An antibody Fv against a bacterial AsnC family transcriptional regulator

The starting design was an antibody Fv that sat against helices and neighbouring loops of a bacterial AsnC family transcriptional regulator. The structures and binding effects described here were all computed, and none was measured.

Target: MAISAYALVRISPNKVKTVVQEARKIPGVKVVHPVTGPYDAIIYLEAADMKELGKVILAEIHGLDGVIDTTTCLVVEYD

Starting design: VH: QVQLVESGPGRVKPSQTLSLTCTVSGDSSTSKRLAYNWIRQPAGKELEWIGRIFNSGLTAYNPSLKSRVTISVDRSKNEFSLTLNSVTAADTAVYFCGRLDRLTYPEYWGQGTLVTVSS VL: AIQMTQSPSTLSASVGDRVTITCRASQDIYDALAWYQQKPGKAPKLLIYDADNLASGVPTRFSGSGSGTEFTLTISSLQPDDFASYYCQQDDGTLTFGRGTKVEIK

Folding the sequences together gives this model.
Amino acid sequence: MAISAYALVRISPNKVKTVVQEARKIPGVKVVHPVTGPYDAIIYLEAADMKELGKVILAEIHGLDGVIDTTTCLVVEYD
Amino acid sequence: QVQLVESGPGRVKPSQTLSLTCTVSGDSSTSKRLAYNWIRQPAGKELEWIGRIFNSGLTAYNPSLKSRVTISVDRSKNEFSLTLNSVTAADTAVYFCGRLDRLTYPEYWGQGTLVTVSS
Amino acid sequence: AIQMTQSPSTLSASVGDRVTITCRASQDIYDALAWYQQKPGKAPKLLIYDADNLASGVPTRFSGSGSGTEFTLTISSLQPDDFASYYCQQDDGTLTFGRGTKVEIK
Repeated sequence: MAISAYALVRISPNKVKTVVQEARKIPGVKVVHPVTGPYDAIIYLEAADMKELGKVILAEIHGLDGVIDTTTCLVVEYD
Repeated sequence: QVQLVESGPGRVKPSQTLSLTCTVSGDSSTSKRLAYNWIRQPAGKELEWIGRIFNSGLTAYNPSLKSRVTISVDRSKNEFSLTLNSVTAADTAVYFCGRLDRLTYPEYWGQGTLVTVSS
Repeated sequence: AIQMTQSPSTLSASVGDRVTITCRASQDIYDALAWYQQKPGKAPKLLIYDADNLASGVPTRFSGSGSGTEFTLTISSLQPDDFASYYCQQDDGTLTFGRGTKVEIK
């Protein structure tokens, strides 16, 4: 069962461009948008399961130089 | 200084599996994110990316090869490997391994190893 | 996948000439374009990254320009050591090379 999520990312000043470019290379990351407001980028991603999602969020996205923190919002479906 | 060296058999029979290893030496706790790549080049032709593996174990593959390719890492040996199934003569090429991370350079390439697919 | 169209495929020039090689991406890749030099029997060598940044140890006669979908590598005064093939490269998660430009010294 596939999982869809959004990562709301805070990024150090002057590193937004680099983080956006490198995030696009990570498997499972589908769209990366730099944004205004309390976050610096919003990332849409898909993973096969929660273990893979953890690798994308914790190991790869959060590990990018310049990422201060991430907030993960899982996509939910209502009947 | 970081060095990458490809190793494996120089000849593989058609329909069999090509297996290569890239040994990484001179590194250490290098940096925040690394991805190791496999790239090949048939004689007189363009470079073709095969795929990469990240520190997390995530992989990305060239869509044209994805059904036949596996890349894995053995951190205890500082090695990463390429497996390409069901090879044909079209898979004859020089195979390179490389660390091509734009966040932390310089880039490192292996010297390349020729793999010939023939009976 | 993003396709890279590189031109010309072959270029003949004399020592001292200004050489220009172009690369076109099938969609916007911002400035995320690299240029490589490859000599026969050797691995590719990075010349330019992010469209216009000269890699360490690369002679200043090499320069890059462009953004979006159109990119150019320029060798301001061709030297004998510059006989090689040149490739552009982009990486949006799928790493793609141009078909290459062989520079032959006339």

Numbering runs sequentially along each chain; binder residues carry VH or VL, and the others belong to the target. VH CDR-H2 lay over Ile26, Pro27, Lys55, Val56 and Glu60, while CDR-H1 and CDR-H3 reached Glu22 and Leu64. VL faced Lys17, Gln21, Arg24 and Lys25. Each variant was built on the best design so far, called the template, and compared with it.

The first variant combined VH phenylalanine 54 to tyrosine with VL aspartate 92 to leucine. VH Phe54 had rested on Ile26, Pro27 and Glu60, and VL Asp92 had grazed Arg24 and Lys25. Under these swaps, predicted affinity went up, and both were kept. VH Tyr54 stayed on Pro27 and Glu60, VL Leu92 settled against Arg24, and VL Asp50 gained a salt bridge to Lys25. Leucine may have suited the hydrocarbon stem of the arginine, but neither swap was tested alone.

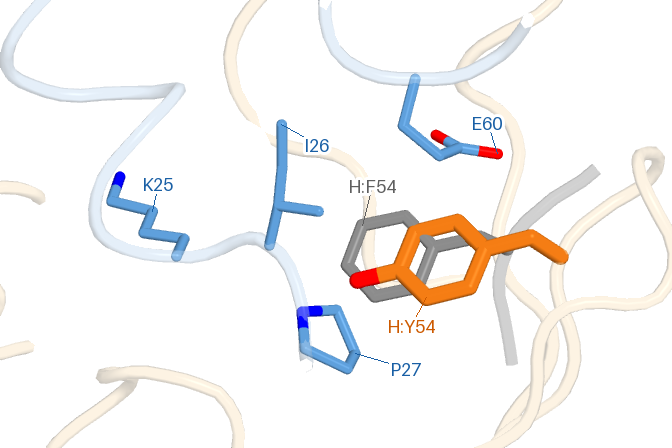
VH phenylalanine 54 to tyrosine near Lys25, Ile26, Pro27 and Glu60, with the old side chain gray, the new one orange and target residues blue. These views use one predicted model apiece and draw its polar contacts as dashes; some don't hold up in repeat predictions, and the text doesn't count them.

Next came VL tyrosine 30 to arginine, in CDR-L1, where the ring had lain against Arg24. Modelled binding after this swap was greatly reduced. No reliable pose emerged, but replacing a ring with a positive charge beside Arg24 plausibly traded packing for repulsion.

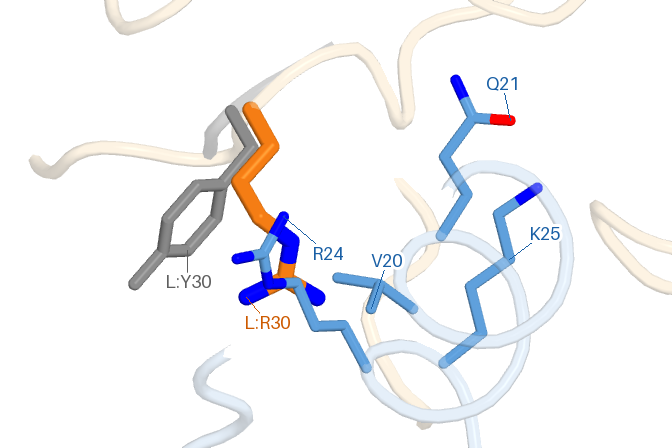
VL tyrosine 30 to arginine, overlaid on the template's pose, near Gln21, Arg24 and Lys25.

VL aspartate 91 to glutamine altered a CDR-L3 residue that, in the template, leaned on Lys25 without a salt bridge. Once it was made, the predicted interaction was strengthened, and this variant became the template. VL Gln91 still lay against Lys25, and VH Arg102 gained a salt bridge to Glu60. A neutral amide may have been easier to bury than an unpaired carboxylate.

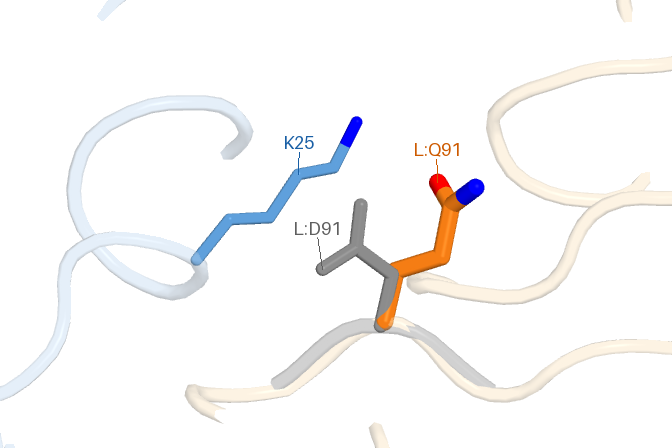
VL aspartate 91 to glutamine beside Lys25.

VL aspartate 50 to asparagine changed a CDR-L2 residue that touched Gln21, formed a salt bridge with Lys25 and sat near the like charge of Glu22. The prediction was that this rendered the binder much less potent. VL Asn50 hydrogen-bonded to Gln21 and Lys25, but the salt bridge was gone, as were CDR-H3 contacts with Glu22, Glu60 and Asp65. Pairing with Lys25 apparently mattered more than relieving repulsion from Glu22.

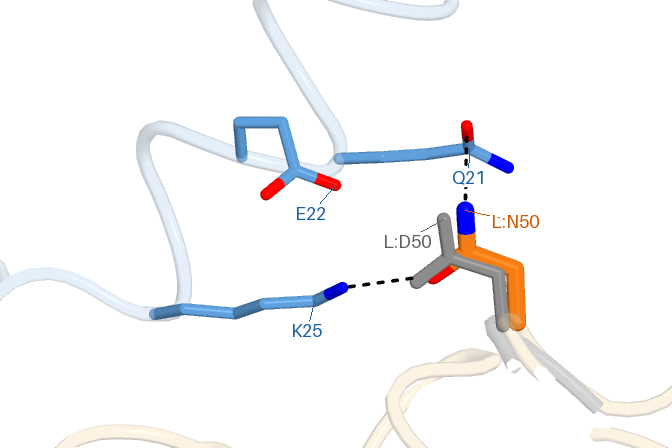
VL aspartate 50 to asparagine among Gln21, Glu22 and Lys25.

VH leucine 58 to glutamate replaced a CDR-H2 side chain nestled among Pro27, Glu52, Lys55 and Val56. The affinity forecast was a steep decline from the template. The complex could not be placed with confidence. A carboxylate was probably ill suited to the nonpolar surface of Pro27 and Val56, especially with Glu52 close by.

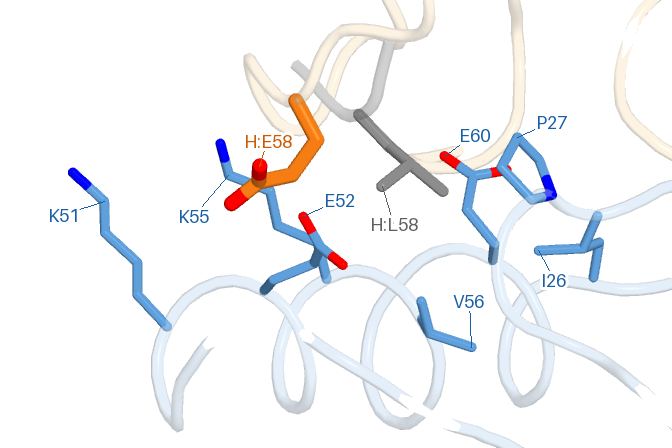
VH leucine 58 to glutamate, overlaid on the template's pose, near Pro27, Glu52, Lys55 and Val56.

VH arginine 33 to threonine shortened a CDR-H1 residue that by now only brushed Gly63. Under this swap, computed affinity went down sharply. VH Thr33 rested on Gly63, but VH Tyr105 lost its hydrogen bond and packing with Glu22. The arginine may have helped position CDR-H3, or complemented the acidic surface nearby.

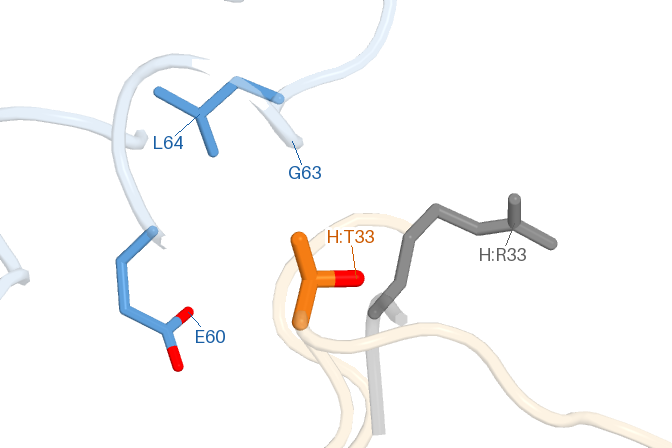
VH arginine 33 to threonine near Glu60, Gly63 and Leu64.

VH leucine 103 to aspartate changed a CDR-H3 residue that lay against Asp65. Predicted binding afterwards was about unchanged, and the template stayed. VH Asp103 made no lasting target contact, while VH Arg33 gained a salt bridge to Glu60. Either the leucine contributed little or the new bridge compensated.

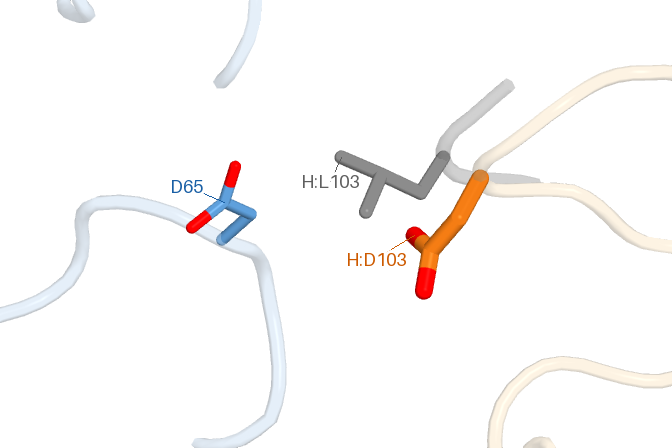
VH leucine 103 to aspartate near Asp65.

VH threonine 59 to serine removed a methyl group from a CDR-H2 residue that skimmed Pro27. With it made, the modelled interaction was preserved at about the template's level, and the swap was not kept. VH Ser59 skimmed Pro27 too, suggesting a peripheral position. The backbone hydrogen bond between VL Gly93 and Lys25 disappeared at no evident cost.

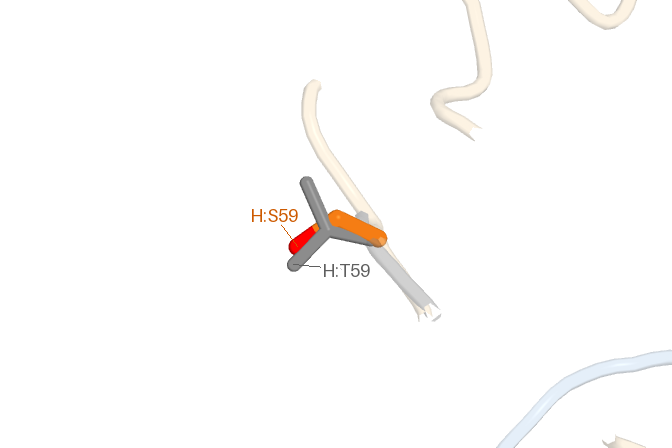
VH threonine 59 to serine, with no target residue close enough to be drawn.

VH tyrosine 54 to glutamate replaced the ring lying on Pro27 and Glu60. This was predicted to leave the binder far less potent. VH Glu54 left Pro27 and pressed against the like charge of Glu60, which exchanged its salt bridge with VH Arg102 for one with VH Arg33. Loss of the ring was the likely cause, perhaps compounded by repulsion.

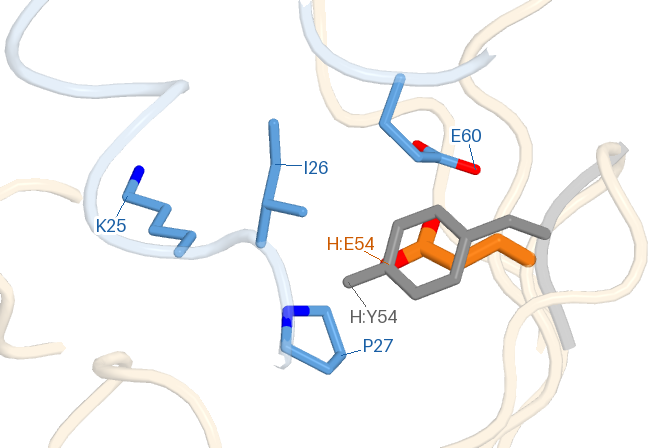
VH tyrosine 54 to glutamate near Pro27 and Glu60.

The next variant paired VL aspartate 31 to histidine with VL glycine 93 to aspartate. VL Asp31 had touched and hydrogen-bonded to Gln21, and VL Gly93 had bonded to Lys25 backbone to backbone. The computed affinity marked a large drop from the template. No dependable pose was found. Histidine may have disturbed the Gln21 contact, or aspartate may have crowded the glycine's place; the effects could not be separated.

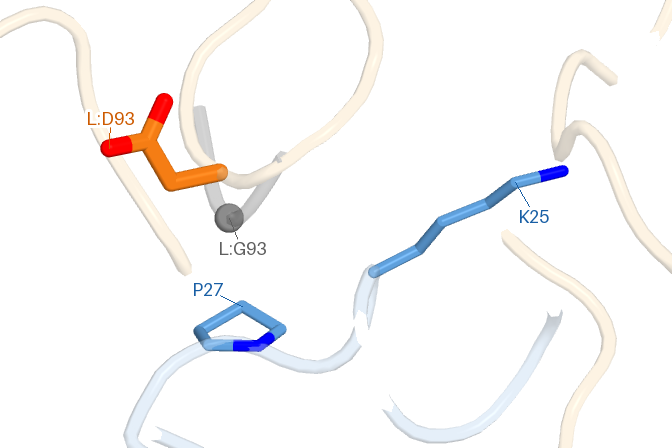
VL glycine 93 to aspartate, overlaid on the template's pose, near Lys25 and Pro27.

VH arginine 33 to asparagine returned to the residue at the edge of Gly63. Under this swap, expected affinity went down. VH Asn33 and VH Leu103 both reached Leu64, but VH Tyr105 lost its hold on Glu22 and Lys25. Threonine had also loosened that tyrosine, supporting an indirect role for the arginine.

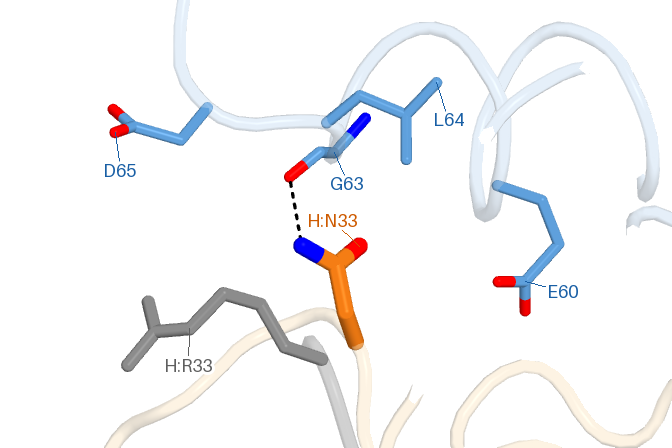
VH arginine 33 to asparagine near Glu60, Gly63, Leu64 and Asp65.

VH leucine 58 to methionine was tried with VH alanine 60 to leucine. The leucine had spanned Pro27, Glu52, Lys55 and Val56, and the alanine had touched Pro27. Binding after these swaps was predicted to be much reduced. VH Met58 retained only Val56, VH Leu60 stayed on Pro27, and VH Tyr105 lost Glu22. Methionine may have fitted less well, or the added bulk at VH position 60 may have shifted the loop.

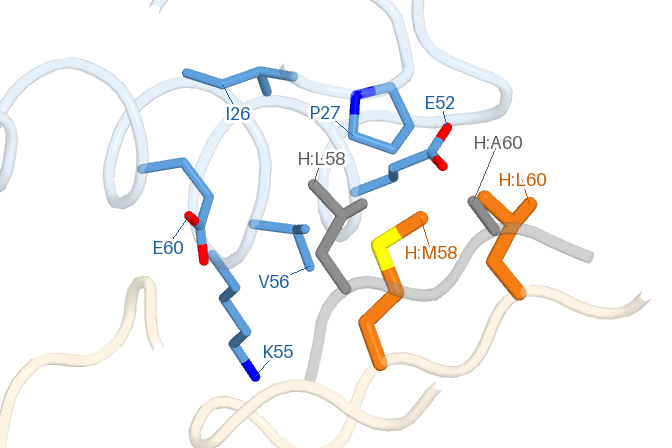
VH leucine 58 to methionine and VH alanine 60 to leucine near Pro27, Glu52, Lys55 and Val56.

VH tyrosine 54 to asparagine put a small amide in place of the ring on Pro27 and Glu60. Once it was made, the computed interaction was severely undermined. VH Asn54 hydrogen-bonded to Glu60 but no longer reached Pro27, and VH Ser56 and VH Arg102 lost their bonds to Glu60. Since a neutral residue also fared poorly, repulsion alone seemed unlikely to explain the glutamate result.

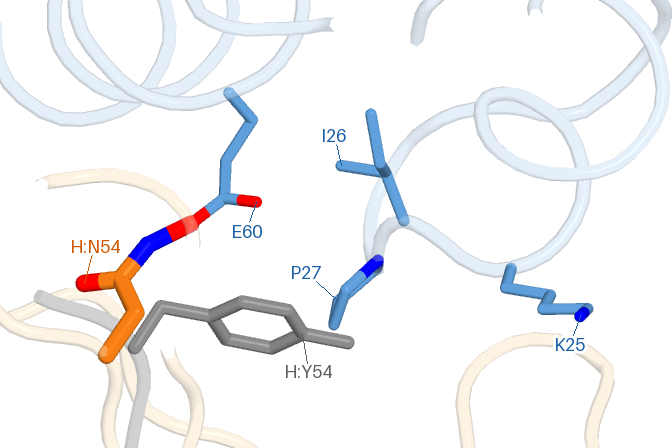
VH tyrosine 54 to asparagine near Pro27 and Glu60.

VH proline 106 to lysine altered a CDR-H3 residue with no persistent target contact. The swap was predicted to make the binder more potent, and it entered the template. VH Lys106 made no persistent contact either, so the contacts did not explain the gain. Altered loop flexibility or longer-range attraction to acidic target residues were possibilities.

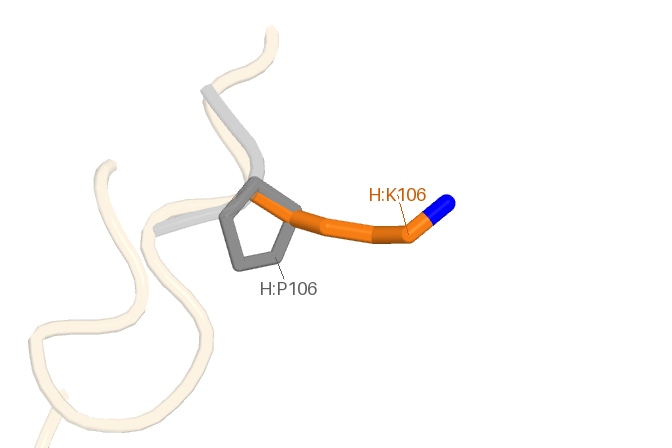
VH proline 106 to lysine, with no target residue close enough to be drawn.

VH tyrosine 54 to lysine placed a positive charge where the ring had covered Pro27 and Glu60. The affinity prediction was a large decline from the template. VH Lys54 formed a salt bridge with Glu60 but gave up Pro27, and VH Tyr105 lost contacts with Glu22 and Lys25. Even a complementary charge seemed unable to replace aromatic packing.

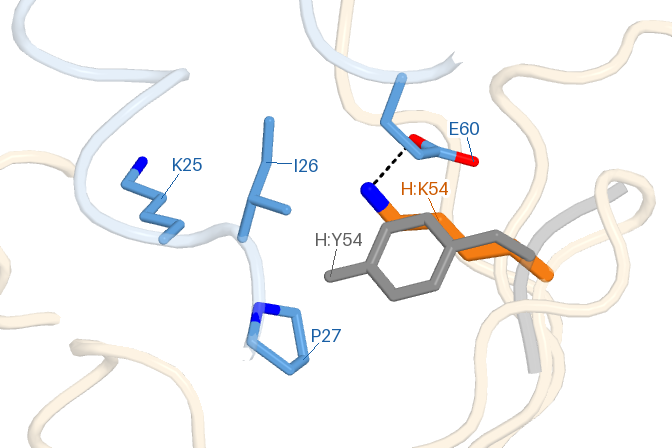
VH tyrosine 54 to lysine near Pro27 and Glu60.

VH leucine 58 to tyrosine was combined with VL glycine 93 to glutamate. The leucine had sat among Pro27, Glu52, Lys55 and Val56, and the glycine had bonded to the Lys25 backbone. Under these swaps, modelled affinity went down. VH Tyr58 hydrogen-bonded to Glu52 and the Pro27 backbone and reached Ile57, but left Lys55. VL Glu93 formed a salt bridge with Lys30 and lost the backbone bond. The new polar contacts may not have repaid the cost of burial, though neither swap was isolated.

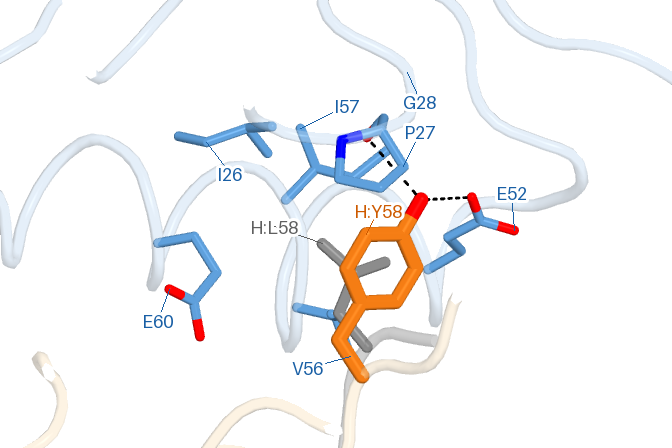
VH leucine 58 to tyrosine near Pro27, Glu52, Val56 and Ile57.

The best design carried VH phenylalanine 54 to tyrosine, VH proline 106 to lysine, VL aspartate 91 to glutamine and VL aspartate 92 to leucine. It was predicted to bind far better than the start, with a confidently modelled interface.

Final design: VH: QVQLVESGPGRVKPSQTLSLTCTVSGDSSTSKRLAYNWIRQPAGKELEWIGRIYNSGLTAYNPSLKSRVTISVDRSKNEFSLTLNSVTAADTAVYFCGRLDRLTYKEYWGQGTLVTVSS VL: AIQMTQSPSTLSASVGDRVTITCRASQDIYDALAWYQQKPGKAPKLLIYDADNLASGVPTRFSGSGSGTEFTLTISSLQPDDFASYYCQQQLGTLTFGRGTKVEIK

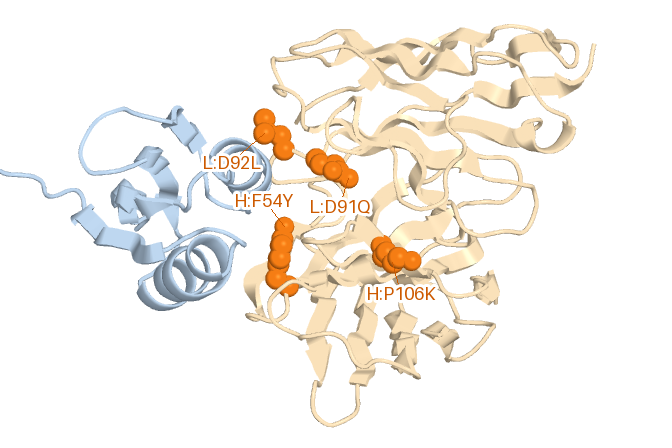
The whole final complex, with the target pale blue, the binder pale orange and side chains that differ from the start as orange spheres.

The predictions favored covering the target's Pro27 region with an aromatic ring at VH 54 and leucine at VH 58, while VH Ser56 and VH Arg102 bonded to Glu60. Around Gln21, Arg24 and Lys25, they favored tyrosine at VL 30, a negative charge at VL 50 and neutral glutamine at VL 91. VL Asp31, VL Leu92, VL Gly93 and VH Ala60 belonged to the preferred arrangement, though none was tested alone. Arginine at VH 33 and lysine at VH 106 were favored despite little direct contact, and losses often coincided with VH Tyr105 leaving Glu22. VH 59 and VH 103 tolerated the swaps tried. The predictions argued against placing arginine opposite Arg24, putting acid on the Pro27 and Val56 patch, neutralizing VL Asp50, or trading the ring at VH 54 for a hydrogen bond or salt bridge.